# Antibody swaps against a RelE/StbE family toxin

The target is a bacterial type II toxin-antitoxin system mRNA interferase toxin of the RelE/StbE family.

Target sequence: MQIIYSPKFEREYKRLPVKIKQLAEKKEKLFRVNPFDPKLKTHKLSGRLREFWAFSVDYQHRIVFEFATKNLVYFHAVGTHDVYK

Starting antibody Fv, with heavy (HC) and light (LC) chains each numbered sequentially: VH: EVQLQESGPSLVKPSQTLSLTCSVTGDSITSNSWSWIRKFPGNKLEYMGYIFLDGNAYYHPSLKSRISITRDTSKNQHYLQLSSVTTEDTATYYCANDKLEYWGEGTLVTVSA VL: DIVLTQSPATLSVTPGDSVSLSCRASQSVYEMLHWYQQKSHESPRLLIKYVDTLMSGIPSRFSGSGSGTDFTLSINSVETEDFGMYFCQQSFGEIDTFGGGTKLEIK

The two are predicted to dock like this:
Amino acid sequence: MQIIYSPKFEREYKRLPVKIKQLAEKKEKLFRVNPFDPKLKTHKLSGRLREFWAFSVDYQHRIVFEFATKNLVYFHAVGTHDVYK
Amino acid sequence: EVQLQESGPSLVKPSQTLSLTCSVTGDSITSNSWSWIRKFPGNKLEYMGYIFLDGNAYYHPSLKSRISITRDTSKNQHYLQLSSVTTEDTATYYCANDKLEYWGEGTLVTVSA
Amino acid sequence: DIVLTQSPATLSVTPGDSVSLSCRASQSVYEMLHWYQQKSHESPRLLIKYVDTLMSGIPSRFSGSGSGTDFTLSINSVETEDFGMYFCQQSFGEIDTFGGGTKLEIK
């Protein structure tokens, strides 16, 4: 599985605390094995974000992503509840 | 907007190689992954394989020894080759994008002596 | 390979009836389950992706539900244009597979 990171995602990732970056890396490894691993709590988004999905980094942080093409995923955003805005 | 069209012979003899072309318009073939699917008599669909946007191909294990999917980026076409065909390869062949949202019209290929 | 089993094989109905078509997977495919319609002499058309996300231009009388191994396509008040074949497809496994199809026909 290949992951492409948006410029928005890269900026938001840089601002994360080191502990959250480490959790995000661990969750990304789970994601590469199975995007629907129960530890990720992956779910579809609704409304204007209906083409997008999110998974949990921790209780507060989410990654917003999209299934682009087979074996290719696009990470759009990372952050707290504001990531859905 | 994206359109796909299969082309190639409709009749192939046993032991020969089946060769089909998929012409893509409305998108670049290097911007997506592209699939081949066939439908047998009796309405069974089989996903045959795909070519990834980097040019690497991936195949159904049952076909791996005799299938080839390639592309020509200058013609915006991708190709299916299936060697050593038998009458059991008689099917309608479709090309599609890898998410199977856009399909060609399909082409019936009959394998008969 | 992940086997998808569709039932019933044929469903005979009168326009206006509501119907449900079943798709069962041999192992969990999570939400990576999609539904297609194929009418005579046409290519398959994607109706619903990821269990319940209706594709643009598909009438709202179509809906999907389920998760894991058990999935349902529902058509509320079948119209004459809805008769044809319906296939489920999974994209979770290393290679995609299709169900055997359900033929929706006029009674």

Every structure and outcome here is a computed prediction rather than a measurement.

## LC E to M at position 31

How does this CDR-L1 swap affect binding?

Predicted binding improves, and the mutant becomes the incumbent. LC E31 lies against target W53, whereas methionine also reaches target F36. An uncharged side chain probably suits this aromatic patch better, even though HC N32 loses its hydrogen bond to target T69.

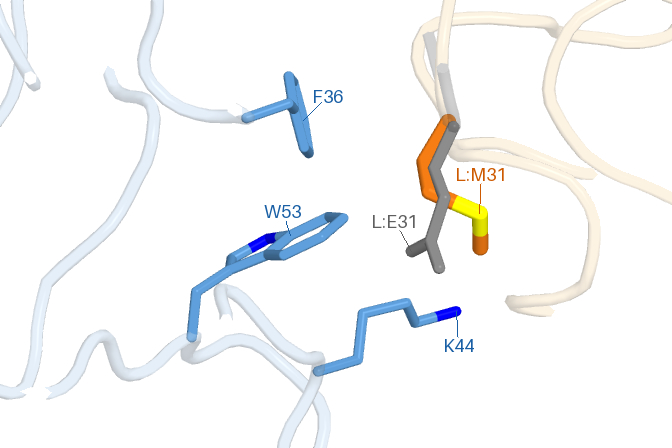
LC E to M at position 31 near target F36, K44 and W53, with the old side chain gray, the new orange and target residues blue. Dashes in these pictures mark polar contacts in a single prediction; some don't hold up in repeat predictions, and the text doesn't count them.

## LC Y to L at position 30, D to W at 52 and S to G at 91

Can this mutant out-bind the incumbent?

No, it is predicted to fall far short, with no reliable pose. In the incumbent, LC Y30 hydrogen-bonds to target N34 and rests on target F36, LC D52 forms a salt bridge with target K44, and LC S91 grazes target K70. Removing the ring or the charge could explain the loss.

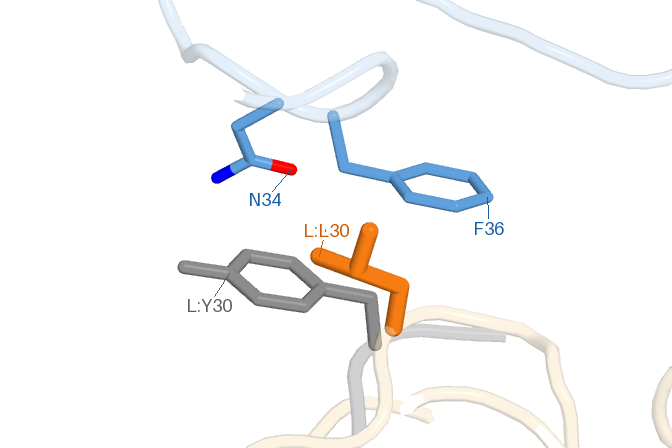
LC Y to L at position 30, overlaid on the incumbent's pose near target N34 and F36.

## LC E to N at position 94

Is this CDR-L3 swap a gain or a loss?

Seemingly neither; the prediction is a wash, and the incumbent stays. LC E94 only brushes target K70 and asparagine finds no steady partner, so this side chain probably contributes little directly.

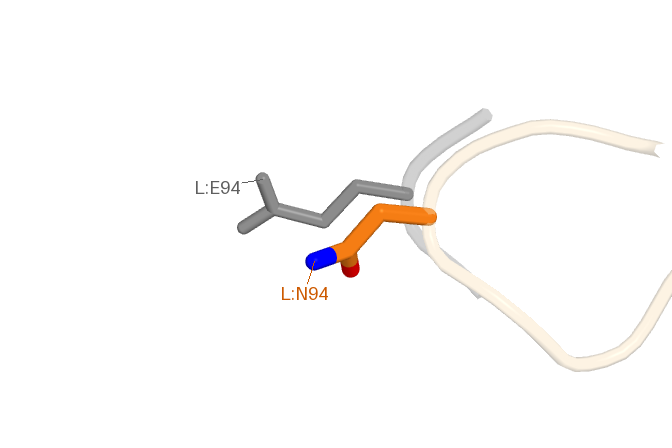
LC E to N at position 94, with no target residue close enough to draw.

## LC M to Q at position 31

Should glutamine be considered a downgrade?

No, it is modelled as a lateral move, and methionine stays. Glutamine keeps the contact with target W53 but loses target F36. The tie suggests that the earlier gain owes more to shedding glutamate's charge than to reaching F36.

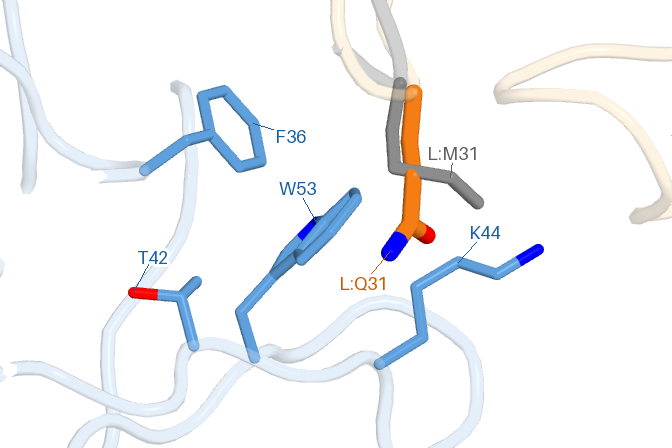
LC M to Q at position 31 near target F36, T42, K44 and W53.

## HC D to N at position 98 and K to R at 99; LC Y to N at 50

What do these swaps do to binding?

They sharply weaken predicted binding and leave the pose uncertain. In the incumbent's CDR-H3, HC D98 hydrogen-bonds to target T69 and the K70 backbone, and HC K99 to the backbone of target F67 and A68. LC Y50 leans on target W53 and F67. With all of these disturbed, no single swap takes the blame.

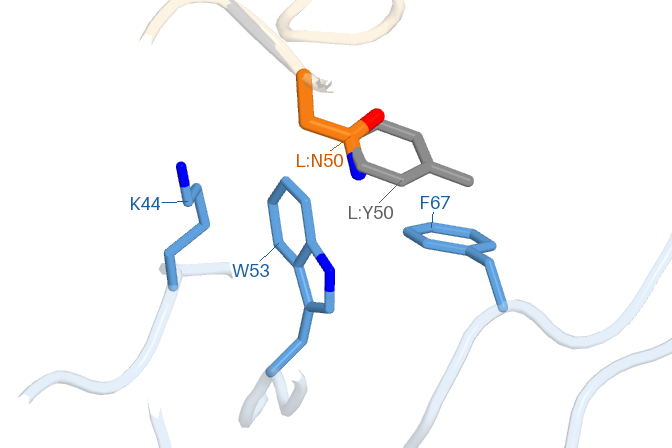
LC Y to N at position 50, overlaid on the incumbent's pose near target K44, W53 and F67.

## HC S to F at position 33; LC K to E at 49

How does binding fare with this pair?

Predicted binding is severely impaired, and no dependable pose emerges. Framework residue LC K49 forms a salt bridge with target E51, so glutamate there would likely be repelled. HC S33 just reaches target T69, where phenylalanine may be too bulky.

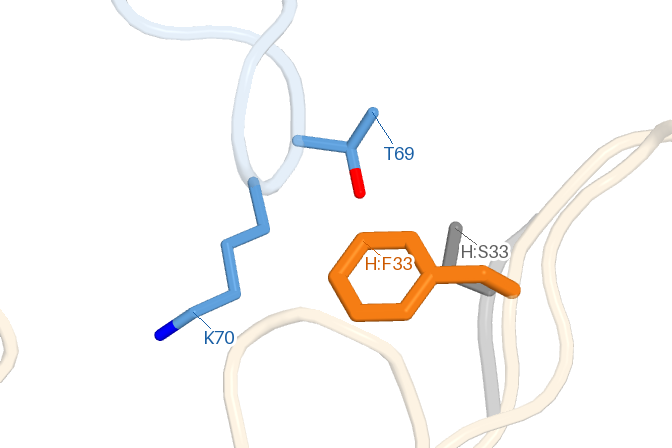
HC S to F at position 33, overlaid on the incumbent's pose near target T69 and K70.

## HC L to E at position 53 and D to G at 98; LC T to S at 53

Can this combination beat the incumbent?

No, it falls far short in the prediction and cannot be placed reliably. Glycine removes the HC D98 side chain that engages target T69 and K70, a plausible cause. However, the swaps also alter LC T53, which hydrogen-bonds to target K44, and HC L53, which skims target T69 and L72.

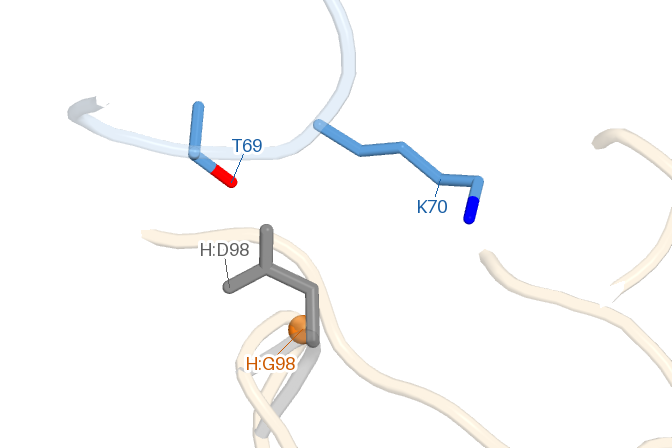
HC D to G at position 98, overlaid on the incumbent's pose near target T69 and K70.

## HC S to Q at position 33; LC Y to K at 50 and G to Q at 93

Would you call this mutant a gain or a loss?

Seemingly a large loss in predicted binding, with no trustworthy pose. Lysine replaces the LC Y50 ring beside target W53 and F67 and may repel target K44. HC S33 and LC G93 hardly meet the target, though larger residues there could crowd it.

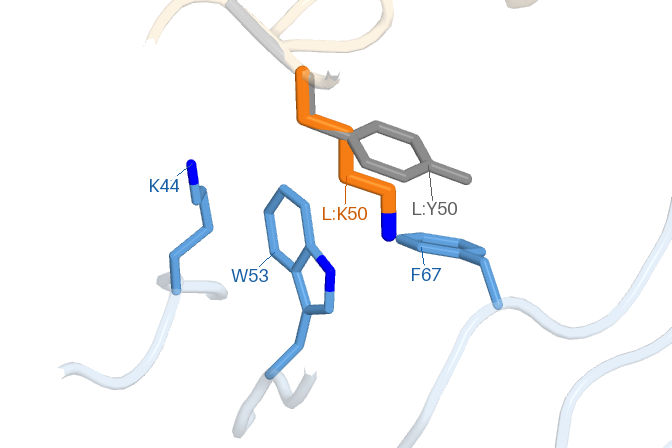
LC Y to K at position 50, overlaid on the incumbent's pose near target K44, W53 and F67.

## HC D to E at position 98; LC F to W at 92

Is this pair a downgrade from the incumbent?

No, the computed result is essentially level, and the incumbent stays. HC E98 lies against target T69 and K70 without aspartate's hydrogen bonds. LC W92 extends phenylalanine's contact with target N34 to P35 and F36. The effects may cancel, or both may be small.

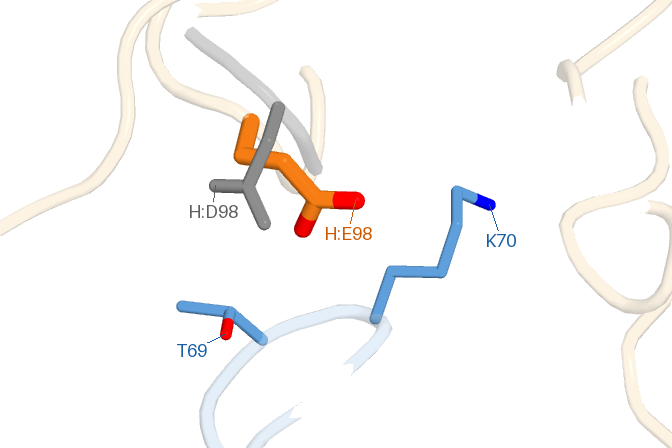
HC D to E at position 98 near target T69 and K70.

## HC F to I at position 52; LC E to N at 94

What does this pair do to binding?

It strengthens predicted binding, and both swaps enter the incumbent. In CDR-H2, HC F52 contacts target Q2, while isoleucine only grazes target K70 and N71. Nearby, HC S33 and D98 now meet target K70, and HC L53 meets target T69. LC N94 has no steady contact and ties when tried alone, so the smaller HC residue probably helps by letting its neighbours settle closer.

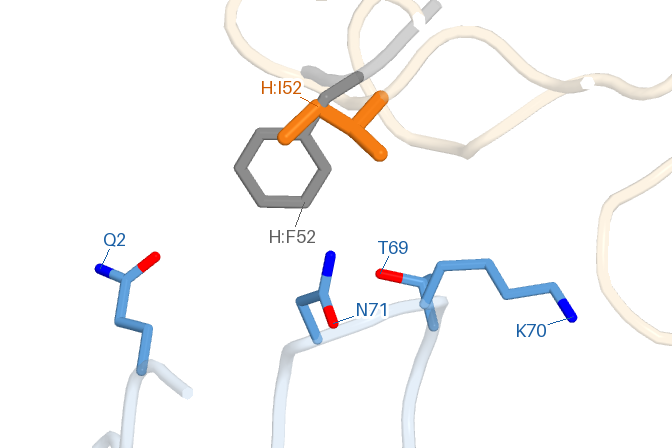
HC F to I at position 52 near target Q2, T69, K70 and N71.

## HC L to V at position 53; LC Y to G at 30

What is the binding outcome of these swaps?

Predicted binding is impaired. Valine loses the hold of HC L53 on target T69, and glycine keeps little of the contact between LC Y30 and target F36. Both seem too short, and new contacts from LC M31 and F92 do not compensate.

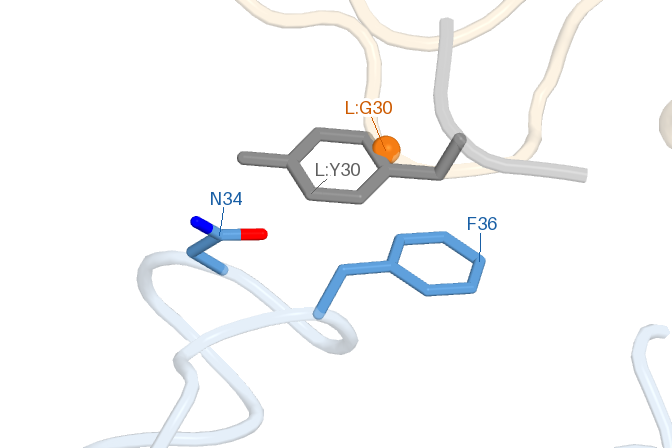
LC Y to G at position 30 near target N34 and F36.

## HC S to T at position 33, L to F at 53 and D to W at 98

Can these larger side chains out-bind the incumbent?

No, they are predicted to fall far short. HC residue 33 shifts from target K70 to T69, and HC residue 53 from target T69 to L72. HC W98 covers target A68 through K70 but lacks aspartate's backbone hydrogen bond, and HC K99 loses its bonds too. Bulk apparently cannot replace these polar contacts.

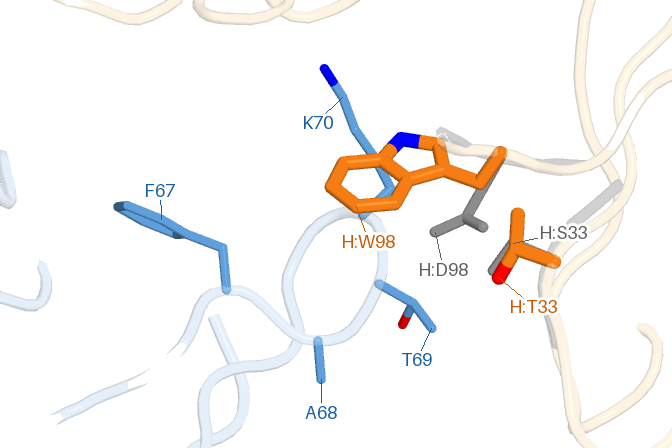
HC D to W at position 98 and S to T at 33 near target F67, A68, T69 and K70.

## LC D to Y at position 96

Is tyrosine here a gain or a loss?

Seemingly a large predicted loss. In CDR-L3, LC D96 forms a salt bridge with target K70, whereas tyrosine merely rests against it. New backbone hydrogen bonds from LC G93 and N94 to that lysine do not rescue the mutant, suggesting that the charge pairing matters.

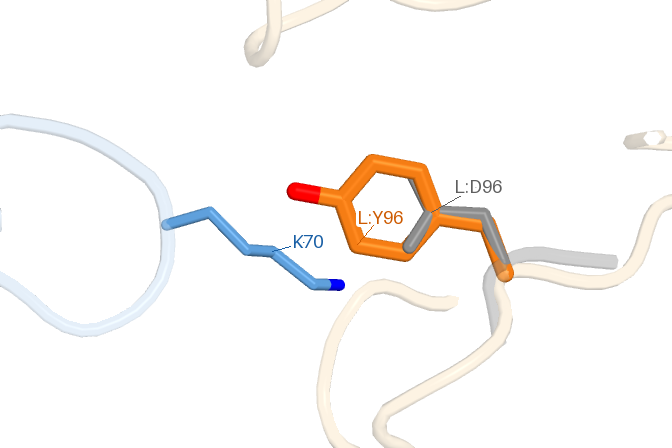
LC D to Y at position 96 near target K70.

## HC I to V at position 52; LC Y to E at 50 and F to L at 92

Should this mutant count as a downgrade?

Yes, a predicted downgrade, which the contacts do not explain well. LC E50 keeps tyrosine's contacts with target K44 and W53, LC L92 still meets target F36, and HC V52 is as marginal as isoleucine.

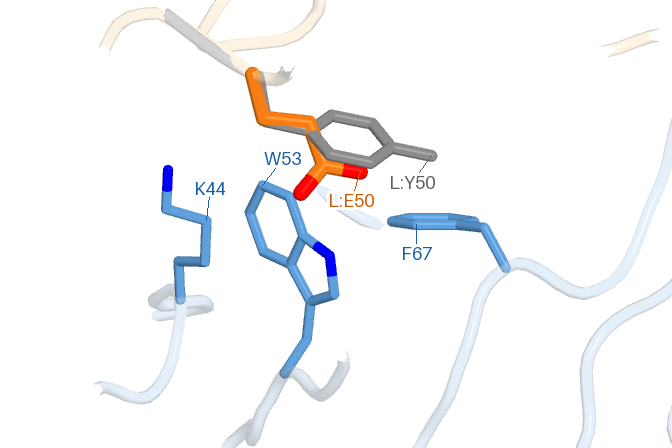
LC Y to E at position 50 near target K44, W53 and F67.

## HC K to L at position 99; LC Y to V at 30

What happens to binding with these swaps?

Modelled binding weakens greatly, and the pose is unresolved. Leucine's side chain cannot reproduce the hydrogen bonds from HC K99 to the backbone of target F67 and A68. Valine removes the LC Y30 ring from target F36. Either could be responsible.

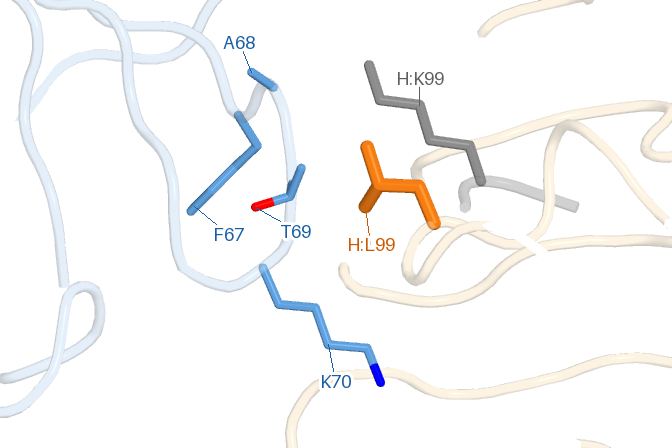
HC K to L at position 99, overlaid on the incumbent's pose near target F67, A68, T69 and K70.

## HC S to A at position 33, I to E at 52 and L to I at 53

How would you characterise this mutant's binding?

Predicted binding improves, and it becomes the incumbent. Where HC I52 hardly engages, glutamate hydrogen-bonds to target T69 and the N71 backbone. HC A33 meets target T69 instead of K70, HC I53 keeps leucine's contact with target T69, and HC Y47 gains target K70, although HC K99 loses its bond to target A68. The new hydrogen bonds plausibly help, but no swap is isolated.

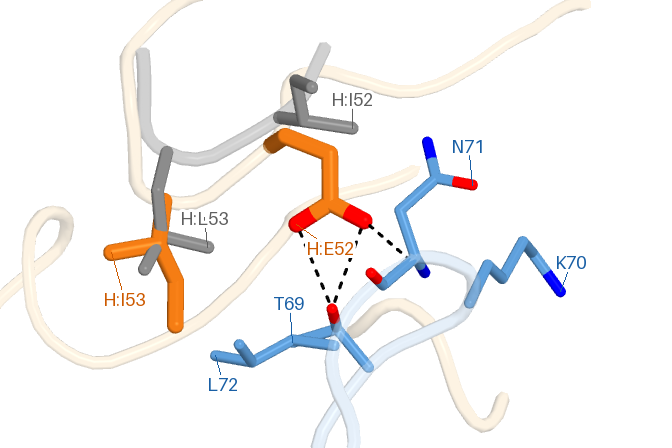
HC I to E at position 52 and L to I at 53 near target T69, K70, N71 and L72.

## LC Y to F at position 50

Can phenylalanine out-bind tyrosine at this CDR-L2 position?

No, it is predicted to fall short. The backbone hydrogen bond to target K44 and the contact with target W53 persist, but the ring now leans on target F67 instead of K44. Tyrosine's hydroxyl may help seat it.

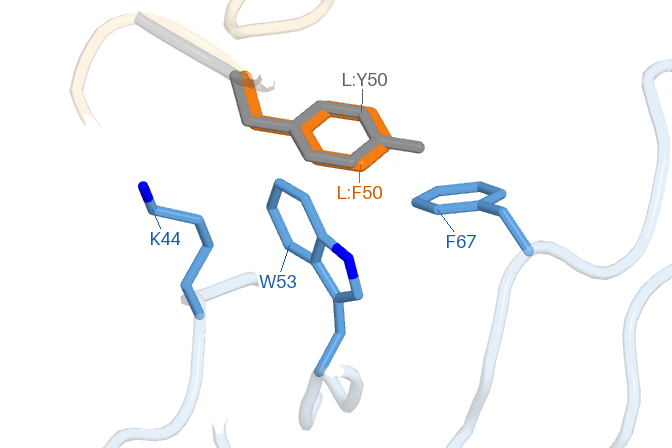
LC Y to F at position 50 near target K44, W53 and F67.

## HC E to H at position 52 and D to S at 98

Does this pair bring a gain or a loss?

Seemingly a large loss in computed binding. Histidine forfeits the hydrogen bonds of HC E52 to target T69 and N71. HC S98 still bonds to the target K70 backbone but leaves target T69, as do HC A33 and I53. Removing both acids appears to loosen the grip on this stretch.

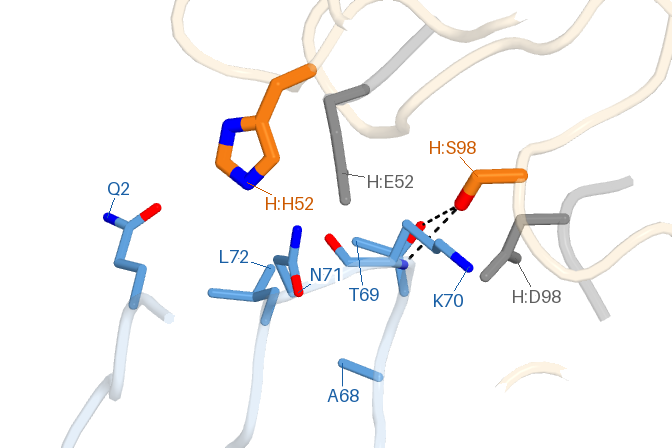
HC E to H at position 52 and D to S at 98 near target residues including T69, K70 and N71.

## Which design comes out best?

The best carries HC S to A at position 33, F to E at 52 and L to I at 53, with LC E to M at 31 and E to N at 94. It is predicted to bind far better than the start, with a confidently modelled interface.

Final sequence: VH: EVQLQESGPSLVKPSQTLSLTCSVTGDSITSNAWSWIRKFPGNKLEYMGYIEIDGNAYYHPSLKSRISITRDTSKNQHYLQLSSVTTEDTATYYCANDKLEYWGEGTLVTVSA VL: DIVLTQSPATLSVTPGDSVSLSCRASQSVYMMLHWYQQKSHESPRLLIKYVDTLMSGIPSRFSGSGSGTDFTLSINSVETEDFGMYFCQQSFGNIDTFGGGTKLEIK

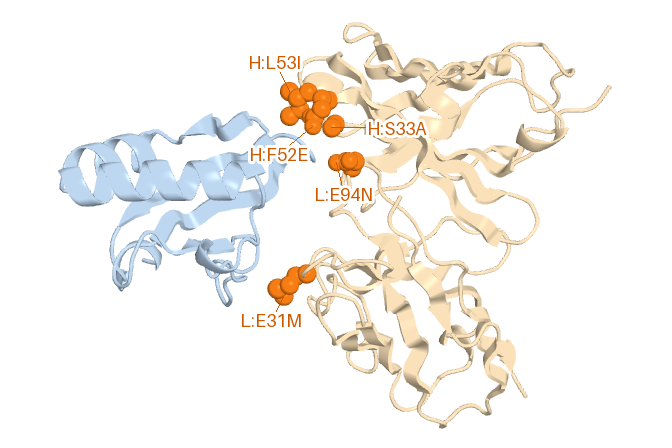
The final complex, with the target pale blue, the binder pale orange and side chains that differ from the start as orange spheres.

## What does this target want from a binder?

The predictions favor a polar grip on target F67 through N71. That means an acid at LC 96 for target K70, acids at HC 52 and 98 around target T69, and lysine at HC 99 for the target backbone. Modest nonpolar residues at HC 33 and 53 fit alongside.

They also favor an uncharged residue at LC 31 and tyrosine at LC 50 against target W53. Combined swaps lend weaker support to keeping LC Y30 against target F36, LC K49 opposite target E51, and LC D52 opposite target K44.

They disfavor breaking these salt bridges, replacing those LC tyrosines, and trading the CDR-H3 hydrogen bonds for hydrophobic bulk.